Substitutions in a nanobody designed against a peptidylprolyl isomerase

The starting design is a 118-residue nanobody modelled with all three CDR loops against its target, a peptidylprolyl isomerase.

Target: MRFASILTVLTAAITMSAATNPTTTPDGLVIETIKAVQSDRRTVNGDQVKVHYRGTLQSNGQKFDASYDRGEPLGFILGSGMVIKGWEQGLLGMAIGEKRKLTIPPNLAYGDRGIGPIPGGATLIFETELVEISKGEL

Starting design: ELQLVESGGGLVQAGGSLTVSCAASGFTFSSYAMGWSRQAPGKERELVAYINIMGFTFYEDTVKGRFTISRDNAKNTLYLQMNSLKPEDTAMYYCARVRQYSGEPDYWGQGTQVTVSG

The predicted pose of the binder on its target:
């Protein structure tokens, strides 16, 4: 039926529209909120955070790492230089349980040299989930 | 207090192997990238290997394939396995804490001497 086909396309378009509202920073970082969370407690520089992530190469979709494969989130102090520039920018203002997709150009990631499984000049896609916020622990 | 204490250096013949270790204390080891730098007599200190908090490694071209960096976060210990050693590898080897954001070390140990003869 022609009406059933139109409804199917509209449903798919609504789903795609919900996923197509990213922002781009002047440095070229693309931030897309996949799961929004209403909370007054959002990350700032100096917070101790724990983040689950899945990283893939934009060029071919290959996974290079996932915290889920190790069964624990990655812990660090946001804004202290412990992670790449794209994470420092892209993980600010997150609430616990929020999910973001970060598309990170090489100048905000591992540059022309790359590292480990990440080739030089790679744009990276990180699916991130904030699991925990606390003040920088002693 | 923050401490990085290297050990395991010594004299080894060319073609041999040696492992140096670094015991870390006074900070959350698992939250920092870590590296090994070396300084040969009359030369500038150079970063030869580094491992980030995700476990990804980088090697300077002159050591790639011969050196392996690793970390044990449960023991707060950094390792450098050096194989196929050459006289050119003779240097003081320093454990370094590295800021991944800049790629630059922000704290150093006192070093352990590796001398490759023959």
């Amino acid at each position: 039926m022609r009406f059933a086909s139109i409804l199917t396309v509209l449903t798919a378009a609504i789903t795609m529209s919900a996923a197509t509202n990213p922002t781009t920073t002047p440095d070229g970082l693309v931030i897309e909120t996949i799961k929004a969370v209403q909370s007054d407690r959002r990350t700032v520089n100096g917070d101790q955070v724990k983040v689950h992530y899945r990283g893939t190469l934009q060029s071919n979709g290959q996974k290079f790492d996932a915290s889920y494969d190790r069964g624990e989130p990655l812990g660090f102090i946001l804004g202290s230089g412990m992670v790449i520039k794209g994470w420092e920018q892209g993980l600010l203002g997150m609430a616990i349980g929020e999910k973001r997709k970060l598309t990170i150009p090489p100048n905000l990631a591992y540059g022309d040299r790359g590292i480990g499984p990440i080739p030089g000049g790679a744009t990276l896609i990180f699916e991130t989930e904030l699991v925990e916020i606390s003040k920088g622990e002693l | 207090e923050l401490q990085l204490v290297e050990s395991g250096g010594g004299l080894v013949q060319a073609g041999g192997s040696l492992t140096v270790s670094c015991a870390a204390s006074g900070f959350t080891f698992s939250s920092y990238a870590m590296g090994w730098s070396r300084q040969a007599p009359g030369k500038e200190r150079e970063l030869v290997a580094y491992i980030n908090i995700m476990g990804f490694t980088f090697y300077e071209d002159t050591v790639k394939g011969r050196f392996t960096i690793s970390r044990d976060n449960a023991k707060n210990t950094l390792y450098l396995q050096m194989n196929s050693l050459k006289p050119e590898d003779t240097a003081m080897y320093y454990c370094a804490r590295v800021r991944q954001y800049s790629g630059e070390p922000d704290y150093w140990g006192q070093g352990t001497q590796v001398t490759v003869s023959g």

Numbering is sequential along each chain. CDR1 rests on target Met82, CDR2 covers a largely hydrophobic surface including target Tyr53, Phe64, Leu74 and Ile115, and CDR3 follows the target loop around Gly81. All structures and outcomes here come from prediction, and none from measurement. Each variant is compared with the baseline, the best design up to that point.

1. Y101L replaces a CDR3 tyrosine that makes a backbone hydrogen bond with target Gly81 and lies against target Lys85 and Glu88. The variant underperforms badly in silico. It has no reliable pose, so contacts cannot explain the loss, although leucine may suit these charged neighbours poorly.

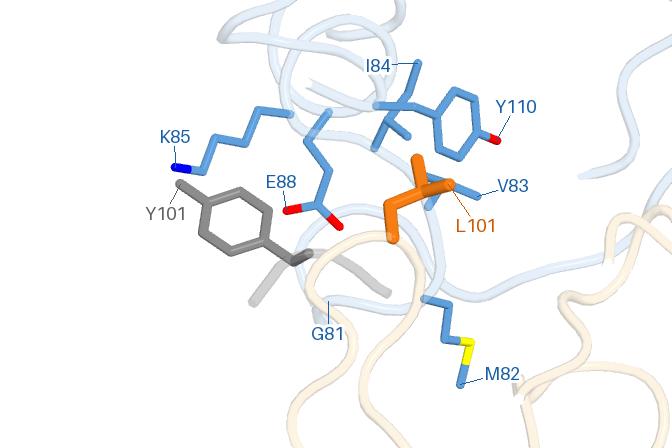
Y101L overlaid on the baseline pose, with the old side chain gray, the new one orange and target residues, including Gly81, Lys85 and Glu88, blue. Only one of the repeated predictions is pictured each time, with dashes for its possible hydrogen bonds; the text counts only contacts that most of the models share.

2. N52R changes a CDR2 asparagine that hydrogen-bonds to target Tyr110. The predicted effect is strongly negative. The nanobody cannot be placed with confidence, perhaps because a long, charged side chain does not fit where the small amide sits.

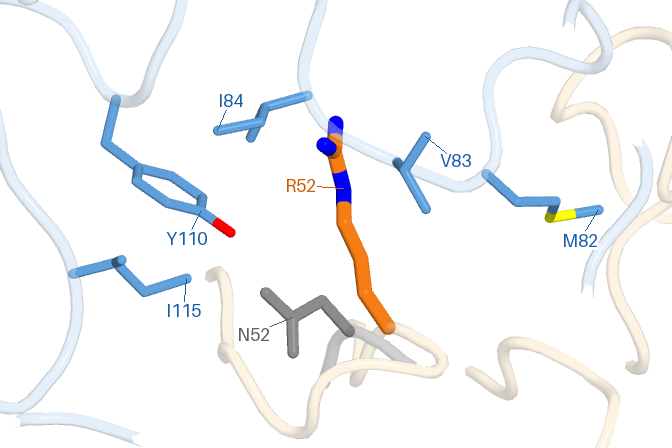
N52R near target Val83, Tyr110 and Ile115.

3. Y101S removes the ring that lies against target Gly81, Lys85 and Glu88. This variant outperforms the starting design in silico and becomes the baseline. Ser101 gives up the lysine and glutamate contacts, keeps the backbone bond to Gly81 and adds one to target Val83. A small polar residue may let the backbones pair more closely.

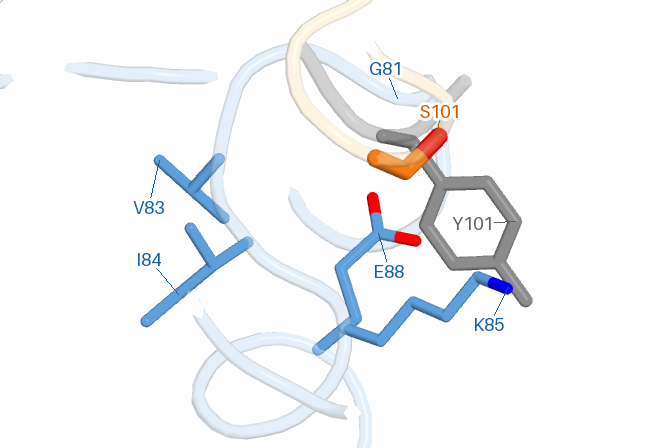
Y101S beside target Gly81, Val83, Lys85 and Glu88.

4. N52L and R99Y together replace the asparagine bonded to target Tyr110 and a CDR3 arginine bonded to the backbone of target Ser80. The pair underperforms by a wide margin in silico. No dependable pose emerges. Losing either hydrogen bond could matter, and the two effects cannot be separated here.

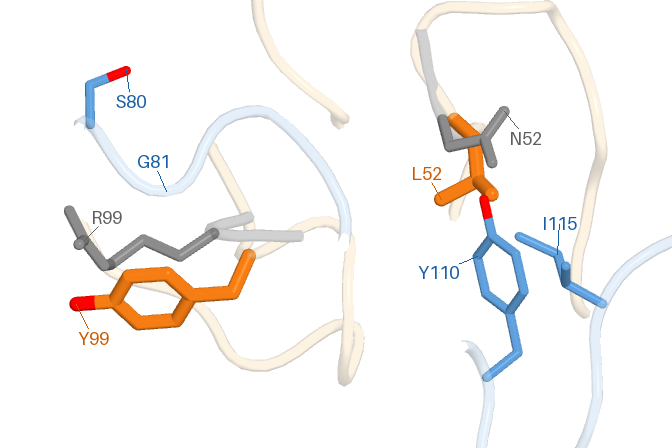
N52L and R99Y overlaid on the baseline pose, with target Ser80, Gly81, Tyr110 and Ile115.

5. Q100E alters a CDR3 glutamine that pairs with the backbone of target Gly81 and touches target Val83 and Tyr110. The predicted effect is positive, and the substitution is carried forward. Glu100 keeps those contacts, adds packing against target Met82 and Ile84, and hydrogen-bonds to Tyr110. The carboxylate is probably a better acceptor for the tyrosine hydroxyl.

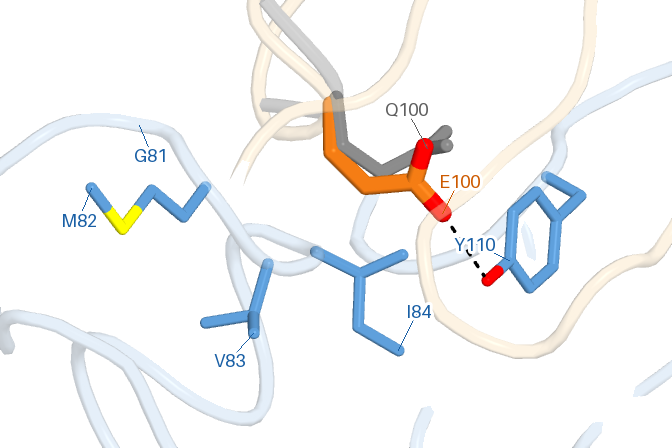
Q100E among target Gly81, Met82, Val83, Ile84 and Tyr110.

6. F56A truncates a CDR2 phenylalanine nestled among target Phe64, Asp65, Ile115, Pro117 and Ile118. In silico, the variant underperforms. Ala56 reaches only Ile115, so the likely cost is a mostly hydrophobic hollow left unfilled.

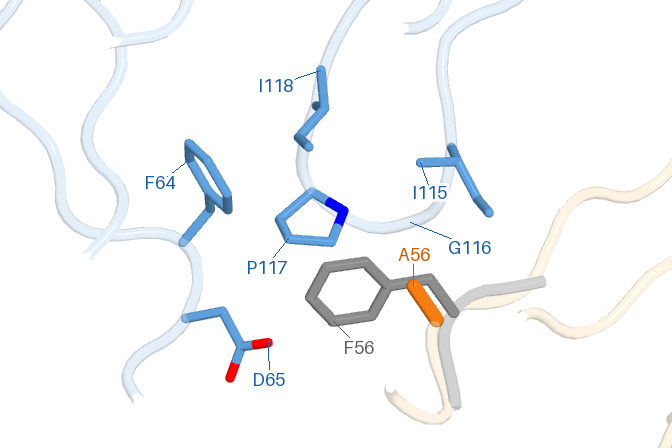
F56A facing target Phe64, Asp65, Ile115, Pro117 and Ile118.

7. F58E puts an acid in place of a CDR2 ring that leans on target Arg113. The predicted effect is neutral, and the baseline stands. Glu58 forms a salt bridge with Arg113, while binder Met54 loses contact with target Trp87. The charge pair may only make up for the lost packing.

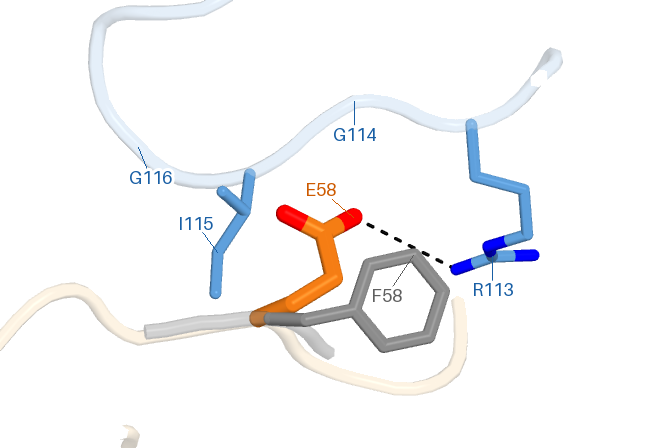
F58E beside the target loop from Arg113 to Gly116.

8. M54W enlarges a CDR2 methionine that reaches target Tyr53, Leu74, Trp87 and Phe126. The variant underperforms severely in silico. Trp54 still touches the first three and trades Phe126 for target Tyr110. That exchange hardly explains so large a loss, but a bulky, rigid ring may fit less well than a flexible chain.

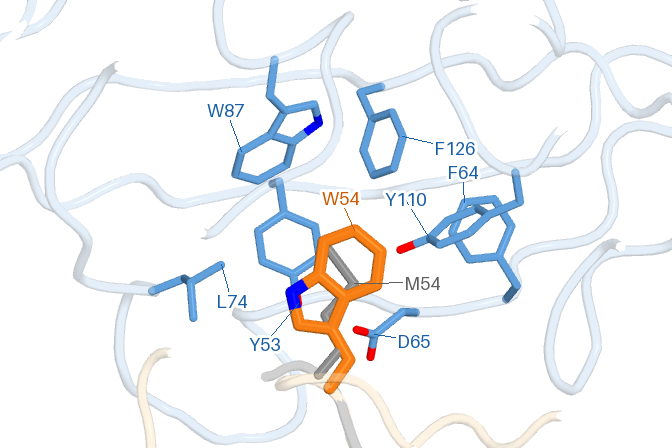
M54W among target Tyr53, Leu74, Trp87, Tyr110 and Phe126.

9. I53T makes a CDR2 residue in contact with target Leu74 smaller and more polar. The predicted effect is large and negative. No convincing pose is obtained, so weakened hydrophobic packing in this baseline is only a tentative explanation.

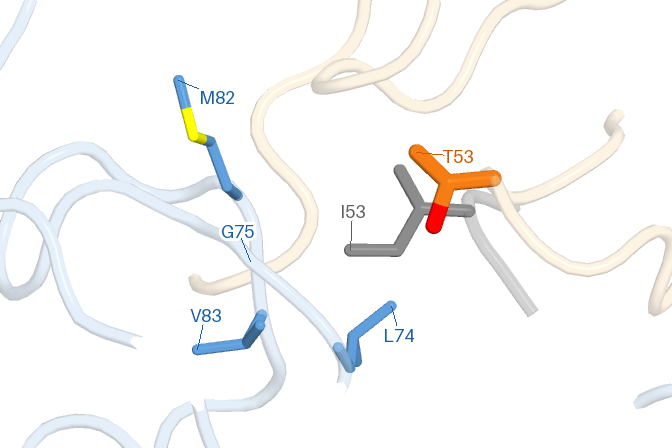
I53T overlaid on the baseline pose, near target Leu74, Gly75 and Met82.

10. F58R and G103Q change the phenylalanine resting on target Arg113 and a CDR3 glycine that only grazes the same residue. Together they outperform the baseline in silico, and both are kept. Arg58 lies against Arg113 despite their like charges and hydrogen-bonds to the backbone of target Gly114. Gln103 bonds to the backbone of target Ala109 and contacts target Tyr110. Elsewhere in the binder, framework Glu60 gains a salt bridge to Arg113 and Met54 loses target Trp87. The added polar contacts probably account for the gain, which cannot be assigned to either substitution alone.

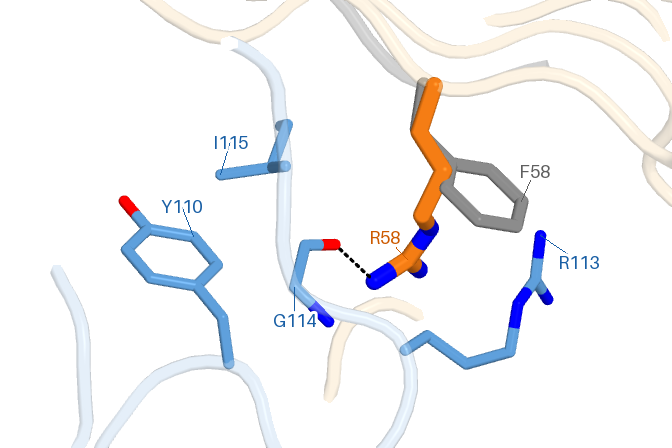
F58R near target Tyr110, Arg113, Gly114 and Ile115.

11. Q103D swaps the glutamine touching target Ala109 and Tyr110 for a shorter, acidic residue. The predicted effect is negative. Asp103 makes no lasting contact with the target, although binder Met54 regains target Trp87. This suggests that glutamine contributes through its reach and its ability to donate a hydrogen bond.

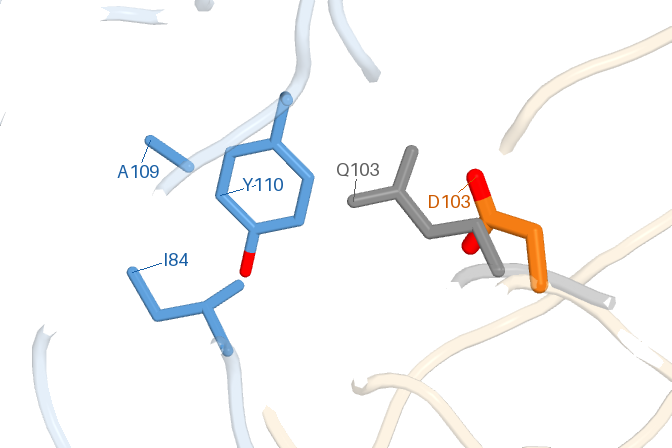
Q103D near target Ile84, Ala109 and Tyr110.

12. Y59W replaces a CDR2 tyrosine whose backbone hydrogen-bonds to target Arg113. The variant is about level with the baseline in silico and is not retained. Trp59 only brushes Arg113, which suggests that neither that bond nor the type of ring matters much.

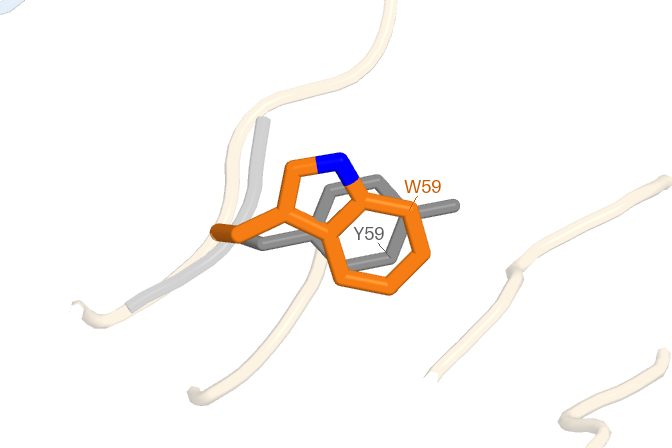
Y59W, with no target residue near enough to be drawn.

13. I53T and S101D alter the isoleucine against target Leu74 and the serine paired with the backbones of target Gly81 and Val83. The predicted effect is roughly neutral, and neither is kept. Thr53 has no persistent target contact. Asp101 keeps the Val83 bond, loses the Gly81 bond and touches target Lys85 and the similarly charged Glu88. Binder Met54 loses target Tyr53, and binder Phe56 exchanges target Asp65 for Gly116. Given the heavy cost of I53T in variant 9, either Asp101 compensates or the newer baseline may depend less on Ile53.

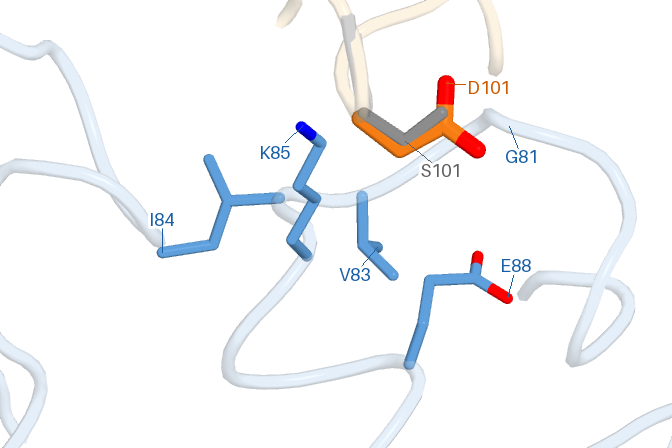
S101D beside target Gly81, Val83, Lys85 and Glu88.

14. S102D and Q103M change a CDR3 serine with no stable target contact and the glutamine that engages target Ala109 and Tyr110. This combination underperforms in silico. Neither new residue settles on the target. Binder Arg99 loses its bond to target Ser80, while binder Arg58 gains one to the backbone of target Tyr110. Loss of the glutamine amide is a plausible cause, as in variant 11, though Asp102 may contribute.

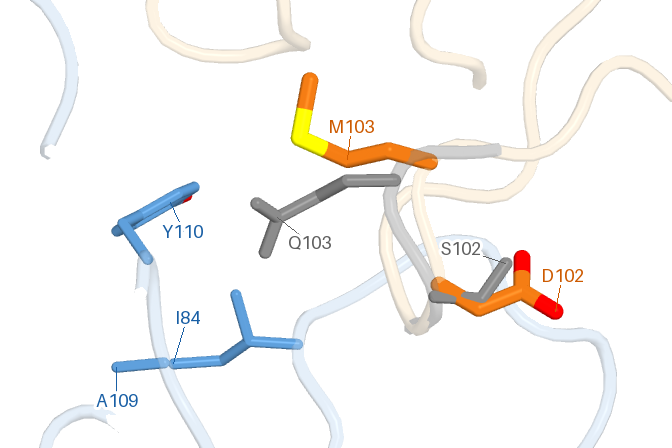
S102D and Q103M near target Ile84, Ala109 and Tyr110.

15. N52M replaces the asparagine that bonds to target Tyr110 and touches target Ile115. The predicted effect is sharply negative. Met52 contacts both but makes no hydrogen bond, binder Met54 loses target Tyr53, and binder Phe56 trades target Asp65 for Gly116. Packing alone apparently cannot replace a compact hydrogen-bonding group, which fits variants 2 and 4.

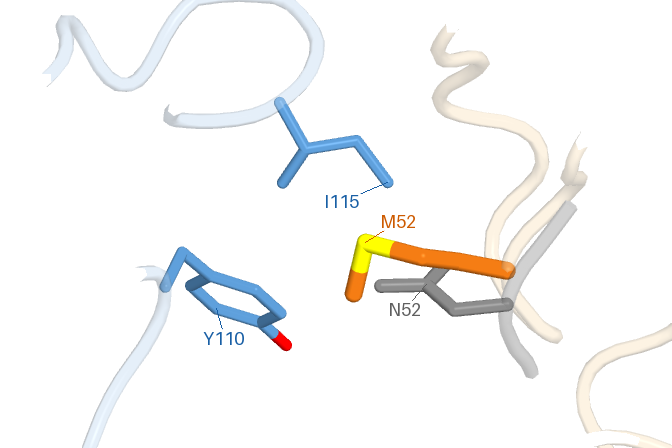
N52M next to target Tyr110 and Ile115.

16. M54R puts a charge on the position whose methionine now touches only target Tyr53. The variant roughly matches the baseline in silico, and methionine stays. Arg54 forms a salt bridge with target Asp65 but also lies against the positive target Arg70. Binder Phe56 loses target Phe64, and binder Ser101 loses its contacts with target Gly81. Gains and losses appear to cancel.

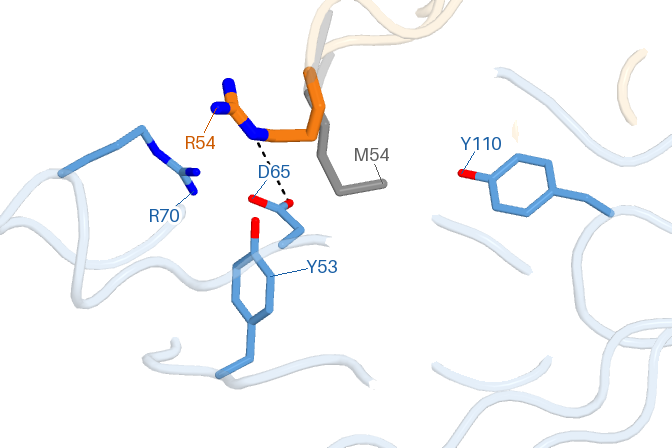
M54R among target Tyr53, Asp65, Arg70 and Tyr110.

The best design overall is variant 10, which carries F58R, Q100E, Y101S and G103Q. It far outperforms the starting design in silico, and its interface is predicted with confidence.

Final design: ELQLVESGGGLVQAGGSLTVSCAASGFTFSSYAMGWSRQAPGKERELVAYINIMGFTRYEDTVKGRFTISRDNAKNTLYLQMNSLKPEDTAMYYCARVRESSQEPDYWGQGTQVTVSG

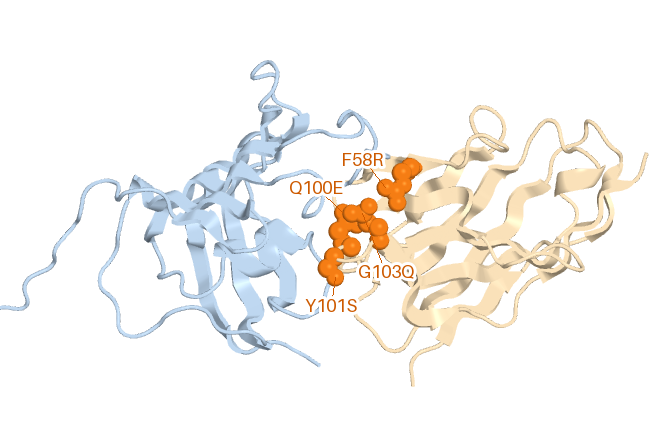
The final complex, with the target pale blue, the binder pale orange and side chains that differ from the start as orange spheres.

For this target, the predictions favor a hydrophobic CDR2 patch flanked by hydrogen bonds to the target's loops. In CDR2, they favor a small amide at position 52 for target Tyr110 and a large hydrophobic ring at 56 between target Phe64 and Ile118. Isoleucine is the safer choice at 53, although its importance depends on context, and position 54 suits a flexible chain. In CDR3, they favor glutamate at 100 for target Tyr110, serine at 101 for backbone pairing with target Gly81 and Val83, and glutamine at 103 to reach target Ala109. Binder positions 58 and 59, beside target Arg113, are more tolerant, and a new salt bridge at 54 or 58 brings no predicted gain by itself. The predictions argue against replacing binder Asn52, truncating Phe56, removing the amide at 103, and placing tryptophan at 54 or leucine at 101.